Side-chain replacements in a nanobody against a bacterial plasmid stabilization protein

The target is a plasmid stabilization protein from bacteria. The site comprises a strand near its N terminus, the faces of the adjoining helices and a small patch from further along the chain.

Target sequence: MYAVKWTETATGLLEAISDKRVQRGIYARAGQLAHSPEDQGKPLVSELAGFRSVRAAGQKYRIVYRVQRQDVIVVVVAVGRRKHGDAADIYALARRLLKQRLVPVPTQRAKK

Starting nanobody (VHH): AVQLQASGGGFVQPGGSLRLSCAASGFTYRAPIMGWFRQAPGKEREFVSYIDRILGRPYYEDSVKGRFTISRDNSKNTVYLQMNSLRAEDTATYYCAATRTIGYGPGYFEYWGQGTQVTVSS

Every structure and outcome here is a prediction, and none rests on a binding measurement. Numbering is sequential along each chain, with no antibody scheme applied.

Initially, the binder's CDR3 runs along target residues Ala3 to Trp6, CDR1 lies against the helix bearing target Glu15, and CDR2 covers target Arg24 and Tyr27. Each variant makes one replacement in the incumbent, the best binder so far, and is compared with it.

1. Isoleucine 102 to valine, in CDR3, is predicted to be neutral. The main-chain hydrogen bond to target Val4 survives, while the shorter side chain gives up its packing against target Tyr27 at no evident cost. The starting design remains the incumbent.

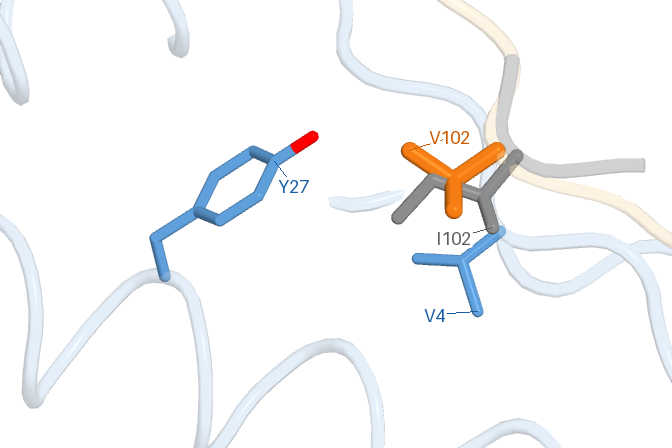
Isoleucine 102 to valine beside target Val4 and Tyr27, with the old side chain gray, the new one orange and target residues blue. Each close-up shows one of several predicted models, with close polar atoms joined by dashes; the discussion ignores those that don't recur across predictions.

2. Leucine 55 to lysine, in CDR2, comes out far behind in the prediction. Leucine rests against target Arg24 and Tyr27, whereas the variant cannot be placed reliably. A positive charge is probably a poor substitute for a hydrophobic contact beside an arginine.

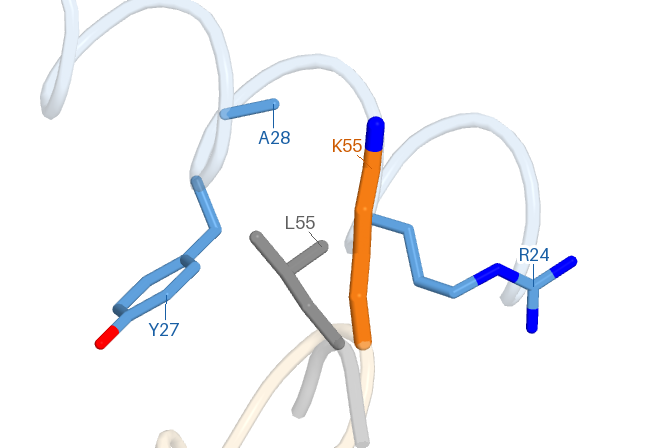
Leucine 55 to lysine, superposed on the earlier pose, with target Arg24, Tyr27 and Ala28.

3. Arginine 30 to asparagine, in CDR1, comes out level and is not kept. A backbone hydrogen bond to target Glu15 gives way to glancing contact with target Thr11 and Glu15, suggesting that the bond is dispensable.

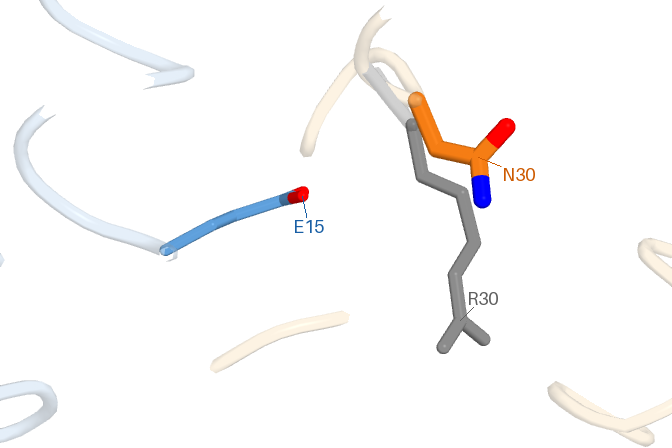
Arginine 30 to asparagine, with target Glu15.

4. Arginine 100 to glycine, in CDR3, is expected to give a much weaker binder. Arginine pairs its main chain with that of target Trp6 and lies against target Trp6 and Glu8. With glycine, no dependable binding mode emerges, plausibly because the packing is gone and the loop is more flexible.

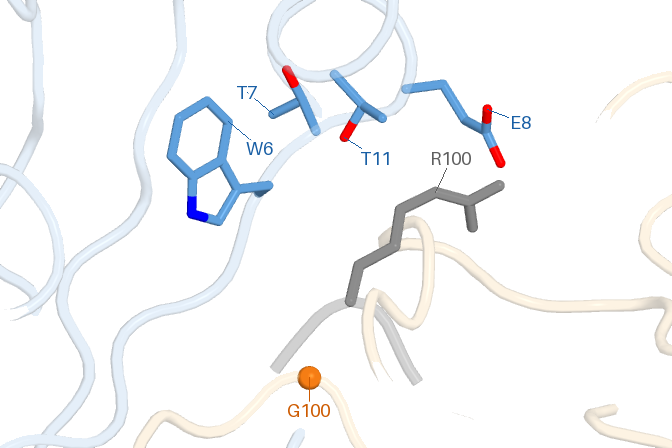
Arginine 100 to glycine, with target Trp6, Thr7, Glu8 and Thr11.

5. Isoleucine 33 to leucine, in CDR1, is predicted to be deleterious. Either residue only grazes target Tyr27, so the effect looks indirect. Binder Arg30 trades its backbone bond to target Glu15 for a salt bridge with target Glu8, while binder Ile54 and Arg100 lose their packing on target Arg24 and Glu8, respectively.

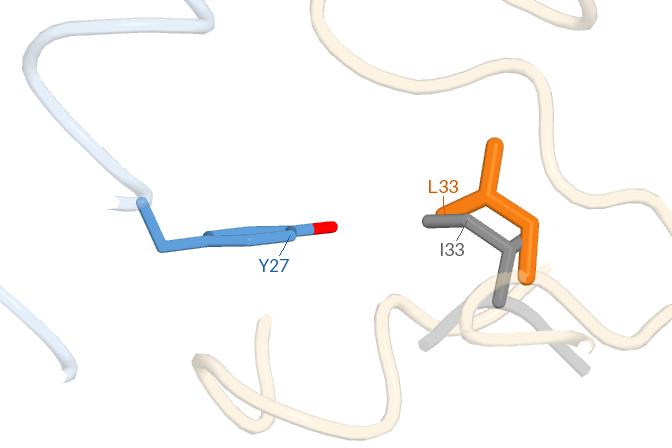
Isoleucine 33 to leucine, with target Tyr27.

6. Tyrosine 104 to glycine, in CDR3, comes out ahead in the prediction. Tyrosine has no persistent contact and glycine merely brushes target Ala3, which explains little. Glycine may let the loop turn more comfortably beside the target strand. This variant becomes the incumbent.

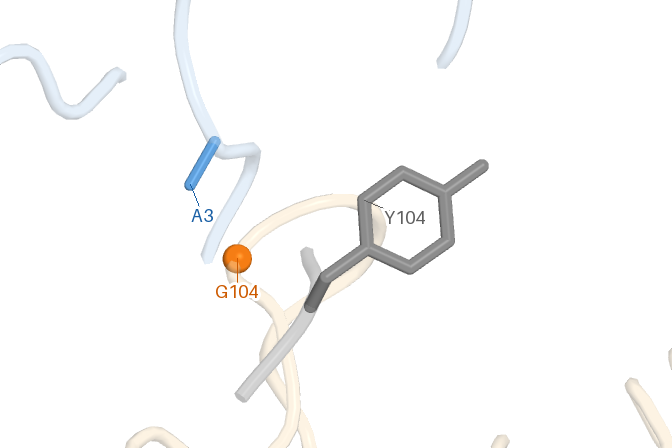
Tyrosine 104 to glycine, with target Ala3.

7. Aspartate 52 to tyrosine, in CDR2, is predicted to be strongly deleterious. Aspartate sits against target Tyr27 and hydrogen-bonds to it, and the variant finds no convincing placement. The bulky ring probably cannot fit where the short carboxylate makes that bond.

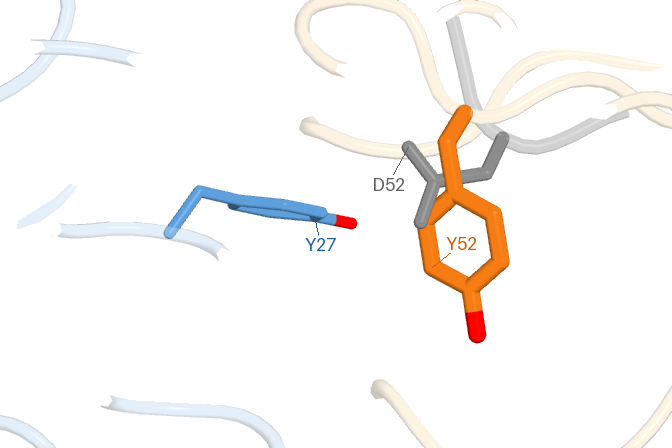
Aspartate 52 to tyrosine, with target Tyr27.

8. Arginine 30 to isoleucine is neutral in the prediction, so arginine stays. Like asparagine, isoleucine loses the backbone bond to target Glu15 and only skims target Thr11 and Glu15. Binder Arg100 meanwhile adds a hydrogen bond to the backbone of target Trp6. Position 30 appears to tolerate quite different chemistries.

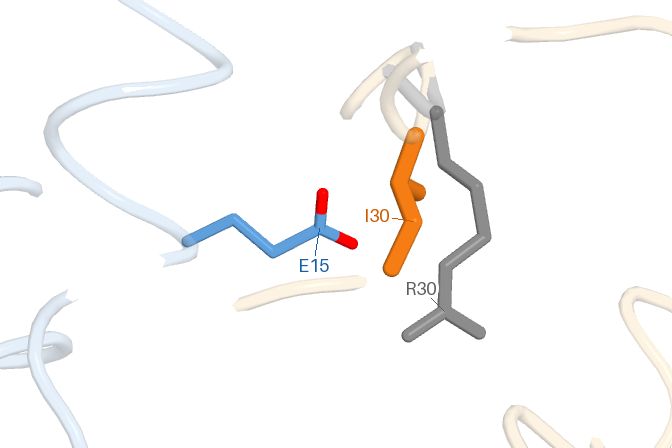
Arginine 30 to isoleucine, with target Glu15.

9. Arginine 100 to serine falls far behind in the prediction. In this incumbent, arginine forms a salt bridge with target Glu8 alongside its packing and its main-chain bond to target Trp6. The serine variant has no trustworthy pose, suggesting that a small polar group cannot replace the long side chain.

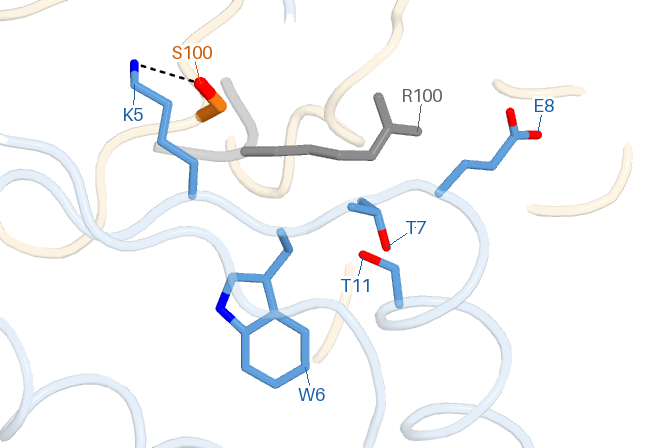
Arginine 100 to serine, with target Lys5, Trp6, Thr7, Glu8 and Thr11.

10. Arginine 100 to glycine, now in the presence of Gly104, is again expected to give a far weaker binder. Without arginine's contacts to target Trp6 and Glu8, the placement is once more uncertain. The change at 104 does not seem to relax this dependence.

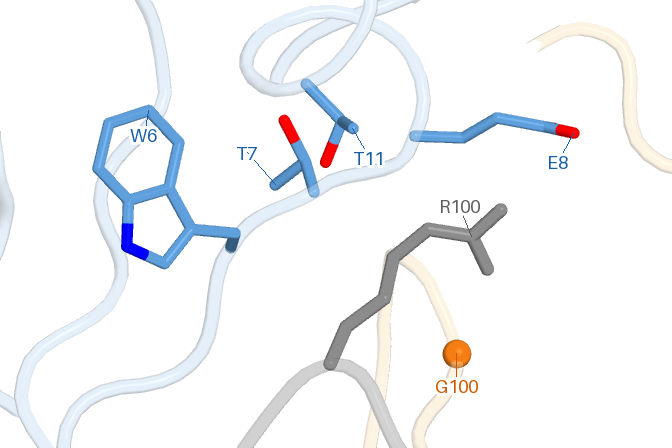
Arginine 100 to glycine, superposed on the earlier pose, with target Trp6, Thr7, Glu8 and Thr11.

11. Proline 32 to tyrosine, in CDR1, comes out behind in the prediction. Tyrosine retains proline's contact with target Tyr27 and also reaches target Trp6 and Thr11, but binder Arg100 stops packing against target Glu8. The ring may crowd that arginine, or the loop may need proline's rigidity.

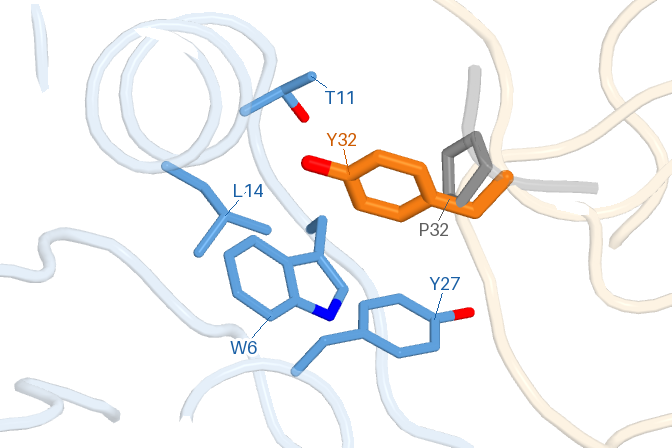
Proline 32 to tyrosine, with target Trp6, Thr11, Leu14 and Tyr27.

12. Glycine 104 to alanine is predicted to be deleterious. The faint contact with target Ala3 disappears and nothing lasting replaces it. A penalty for just a methyl group suggests a backbone conformation, or a tight space, that suits glycine.

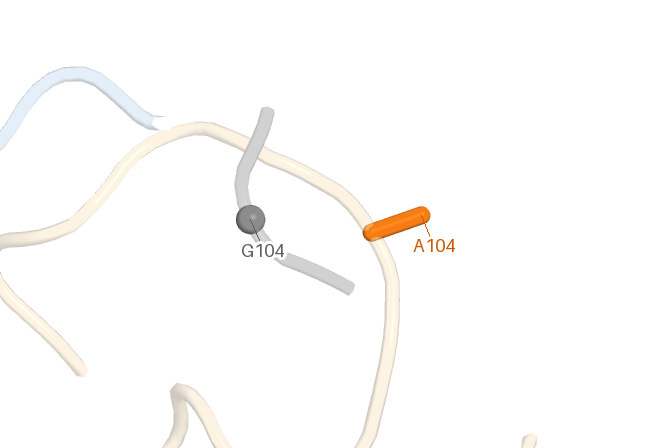
Glycine 104 to alanine, with the old binder superposed on the new pose and no target residue near enough to draw.

13. Isoleucine 102 to valine, this time alongside Gly104, is predicted to be beneficial. Valine keeps both the main-chain bond to target Val4 and the packing against target Tyr27. Binder Arg100 gains a hydrogen bond to the backbone of target Trp6 and contacts with target Thr7 and Thr11. In CDR1, Tyr29 loses its packing on target Thr11 and Gly12, and Arg30 its backbone bond to target Glu15. Since this replacement was neutral earlier, Gly104 may allow CDR3 to settle differently around valine. The variant becomes the incumbent.

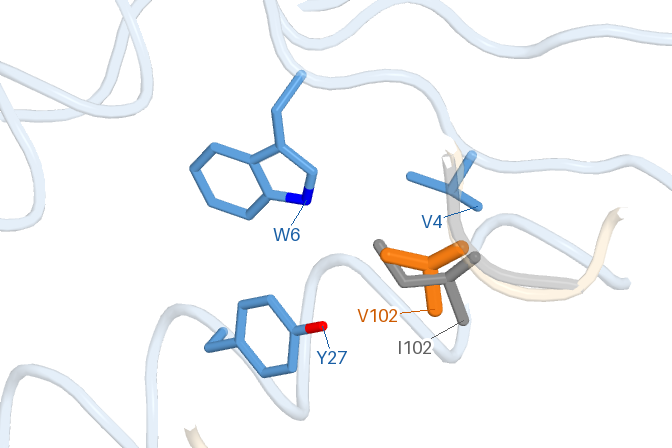
Isoleucine 102 to valine, with target Val4, Trp6 and Tyr27.

14. Arginine 100 to valine comes out far behind in the prediction. The hydrogen bonds to target Trp6 and the packing across target Trp6, Thr7, Glu8 and Thr11 vanish, and the binder shifts, leaving valine against target Lys5. A short, branched side chain apparently cannot span this surface.

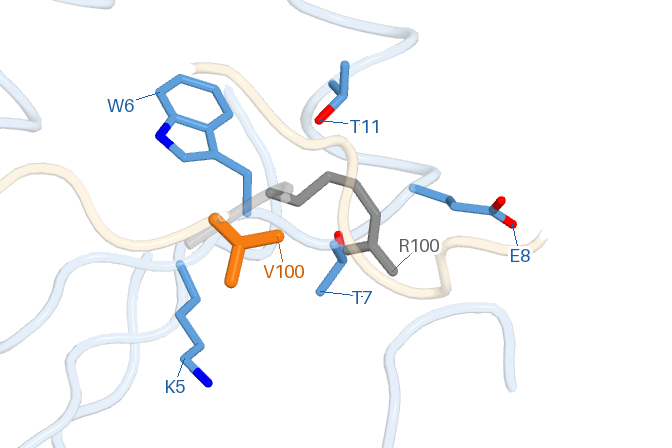
Arginine 100 to valine, with target Lys5, Trp6, Thr7, Glu8 and Thr11.

15. Phenylalanine 27 to tyrosine, in the binder's CDR1, is predicted to be neutral and is not carried forward. Packing against target Glu8 fades to a light touch, so this contact probably contributes little.

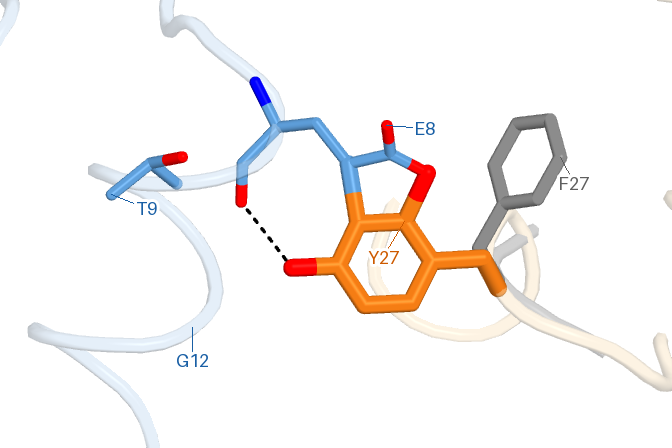
Binder phenylalanine 27 to tyrosine, with target Glu8, Thr9 and Gly12.

16. Arginine 100 to phenylalanine is expected to give a weaker binder. The main-chain pairing with target Trp6 and the contact with target Thr11 persist, but arginine's additional hydrogen bond and broader packing go. Binder Tyr29 returns to target Thr11 and Gly12, and binder Glu110 forms a salt bridge with target Lys5. The penalty is milder than with smaller residues, suggesting that bulk does part of arginine's job.

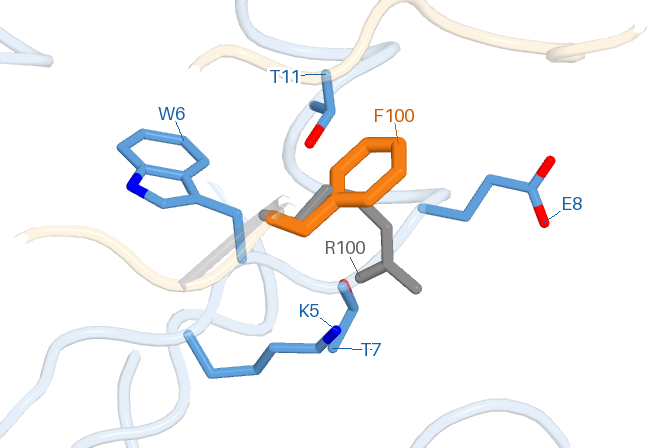
Arginine 100 to phenylalanine, with target Lys5, Trp6, Thr7, Glu8 and Thr11.

17. Glycine 56 to glutamate, in CDR2, comes out behind in the prediction. Where glycine has no stable contact, glutamate makes a salt bridge with target Arg24. Binder Tyr29 regains target Thr11 and Gly12, but binder Arg100 loses target Thr7 and Thr11. The ion pair may be too weak to repay that rearrangement or the loss of glycine's backbone freedom.

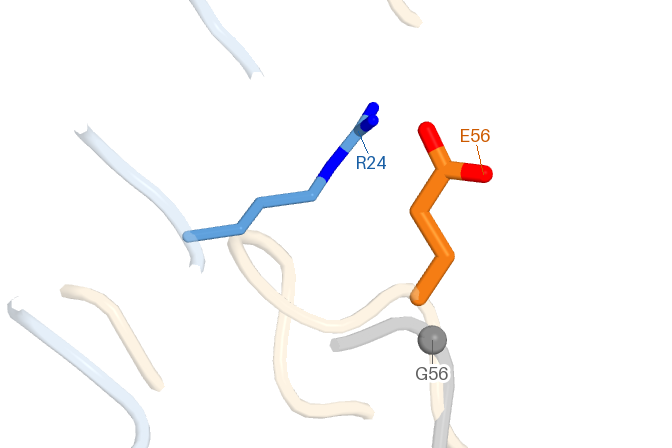
Glycine 56 to glutamate, with target Arg24.

18. Tyrosine 29 to histidine, in CDR1, comes out level, leaving the incumbent in place. Tyrosine just reaches target Glu15, whereas histidine hydrogen-bonds to it and lies against target Glu8, Thr11 and Gly12. Binder Arg30 also recovers its backbone bond to that same Glu15. However, binder Arg100 loses its additional bond to target Trp6 and its packing on target Thr7 and Thr11, so gains in CDR1 may be cancelled in CDR3.

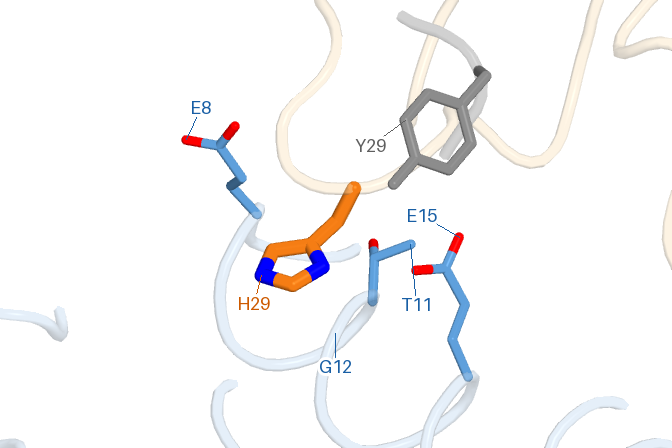
Tyrosine 29 to histidine, with the old binder superposed on the new pose beside target Glu8, Thr11, Gly12 and Glu15.

19. Glycine 104 to tryptophan is predicted to be severely deleterious. A marginal contact with target Ala3 becomes an equally marginal one with target Met1. Binder Tyr29 regains target Thr11 and Gly12, while binder Arg100 gives up its additional bond to target Trp6 and its packing on target Thr7 and Thr11. The indole probably disturbs the seating of CDR3.

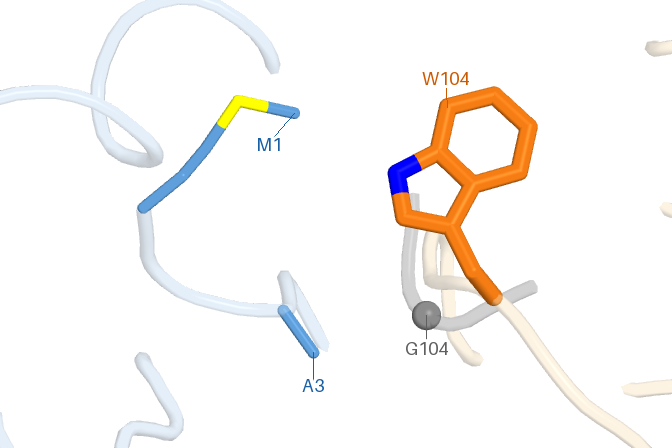
Glycine 104 to tryptophan, with target Met1 and Ala3.

The best design overall is variant 13, which combines tyrosine 104 to glycine with isoleucine 102 to valine. It comes out far ahead of the start in the prediction, and its interface is modelled with confidence.

Final sequence: AVQLQASGGGFVQPGGSLRLSCAASGFTYRAPIMGWFRQAPGKEREFVSYIDRILGRPYYEDSVKGRFTISRDNSKNTVYLQMNSLRAEDTATYYCAATRTVGGGPGYFEYWGQGTQVTVSS

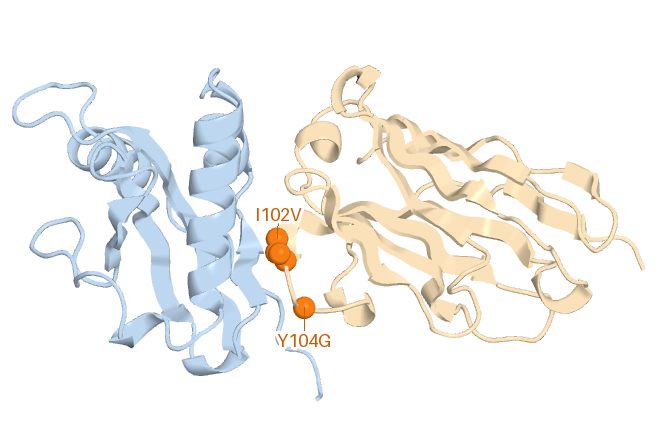
The final complex, with the target pale blue, the binder pale orange and side chains that differ from the start as orange spheres.

The predictions favor a binder whose CDR3 pairs its backbone with target Val4 and Trp6. Position 100 does best with arginine, which offers both reach and hydrogen bonding. Position 104 prefers glycine to every side chain tried, and with that glycine present, valine outperforms isoleucine at 102. Binder Tyr108, against target Ala3 and Ile73, is untested.

Around target Tyr27, the predictions favor keeping the binder's compact Pro32, short hydrogen-bonding Asp52 and hydrophobic Leu55, with Ile33 nearby; Ile54 also packs here but is not varied. Binder positions 27, 29 and 30 tolerate the replacements tried. The things to avoid are small residues at 100, bulk at 32, 52 or 104, lysine at 55 and glutamate at 56. Added contacts elsewhere bring no predicted advantage when they coincide with a loosening of binder Arg100 from the target.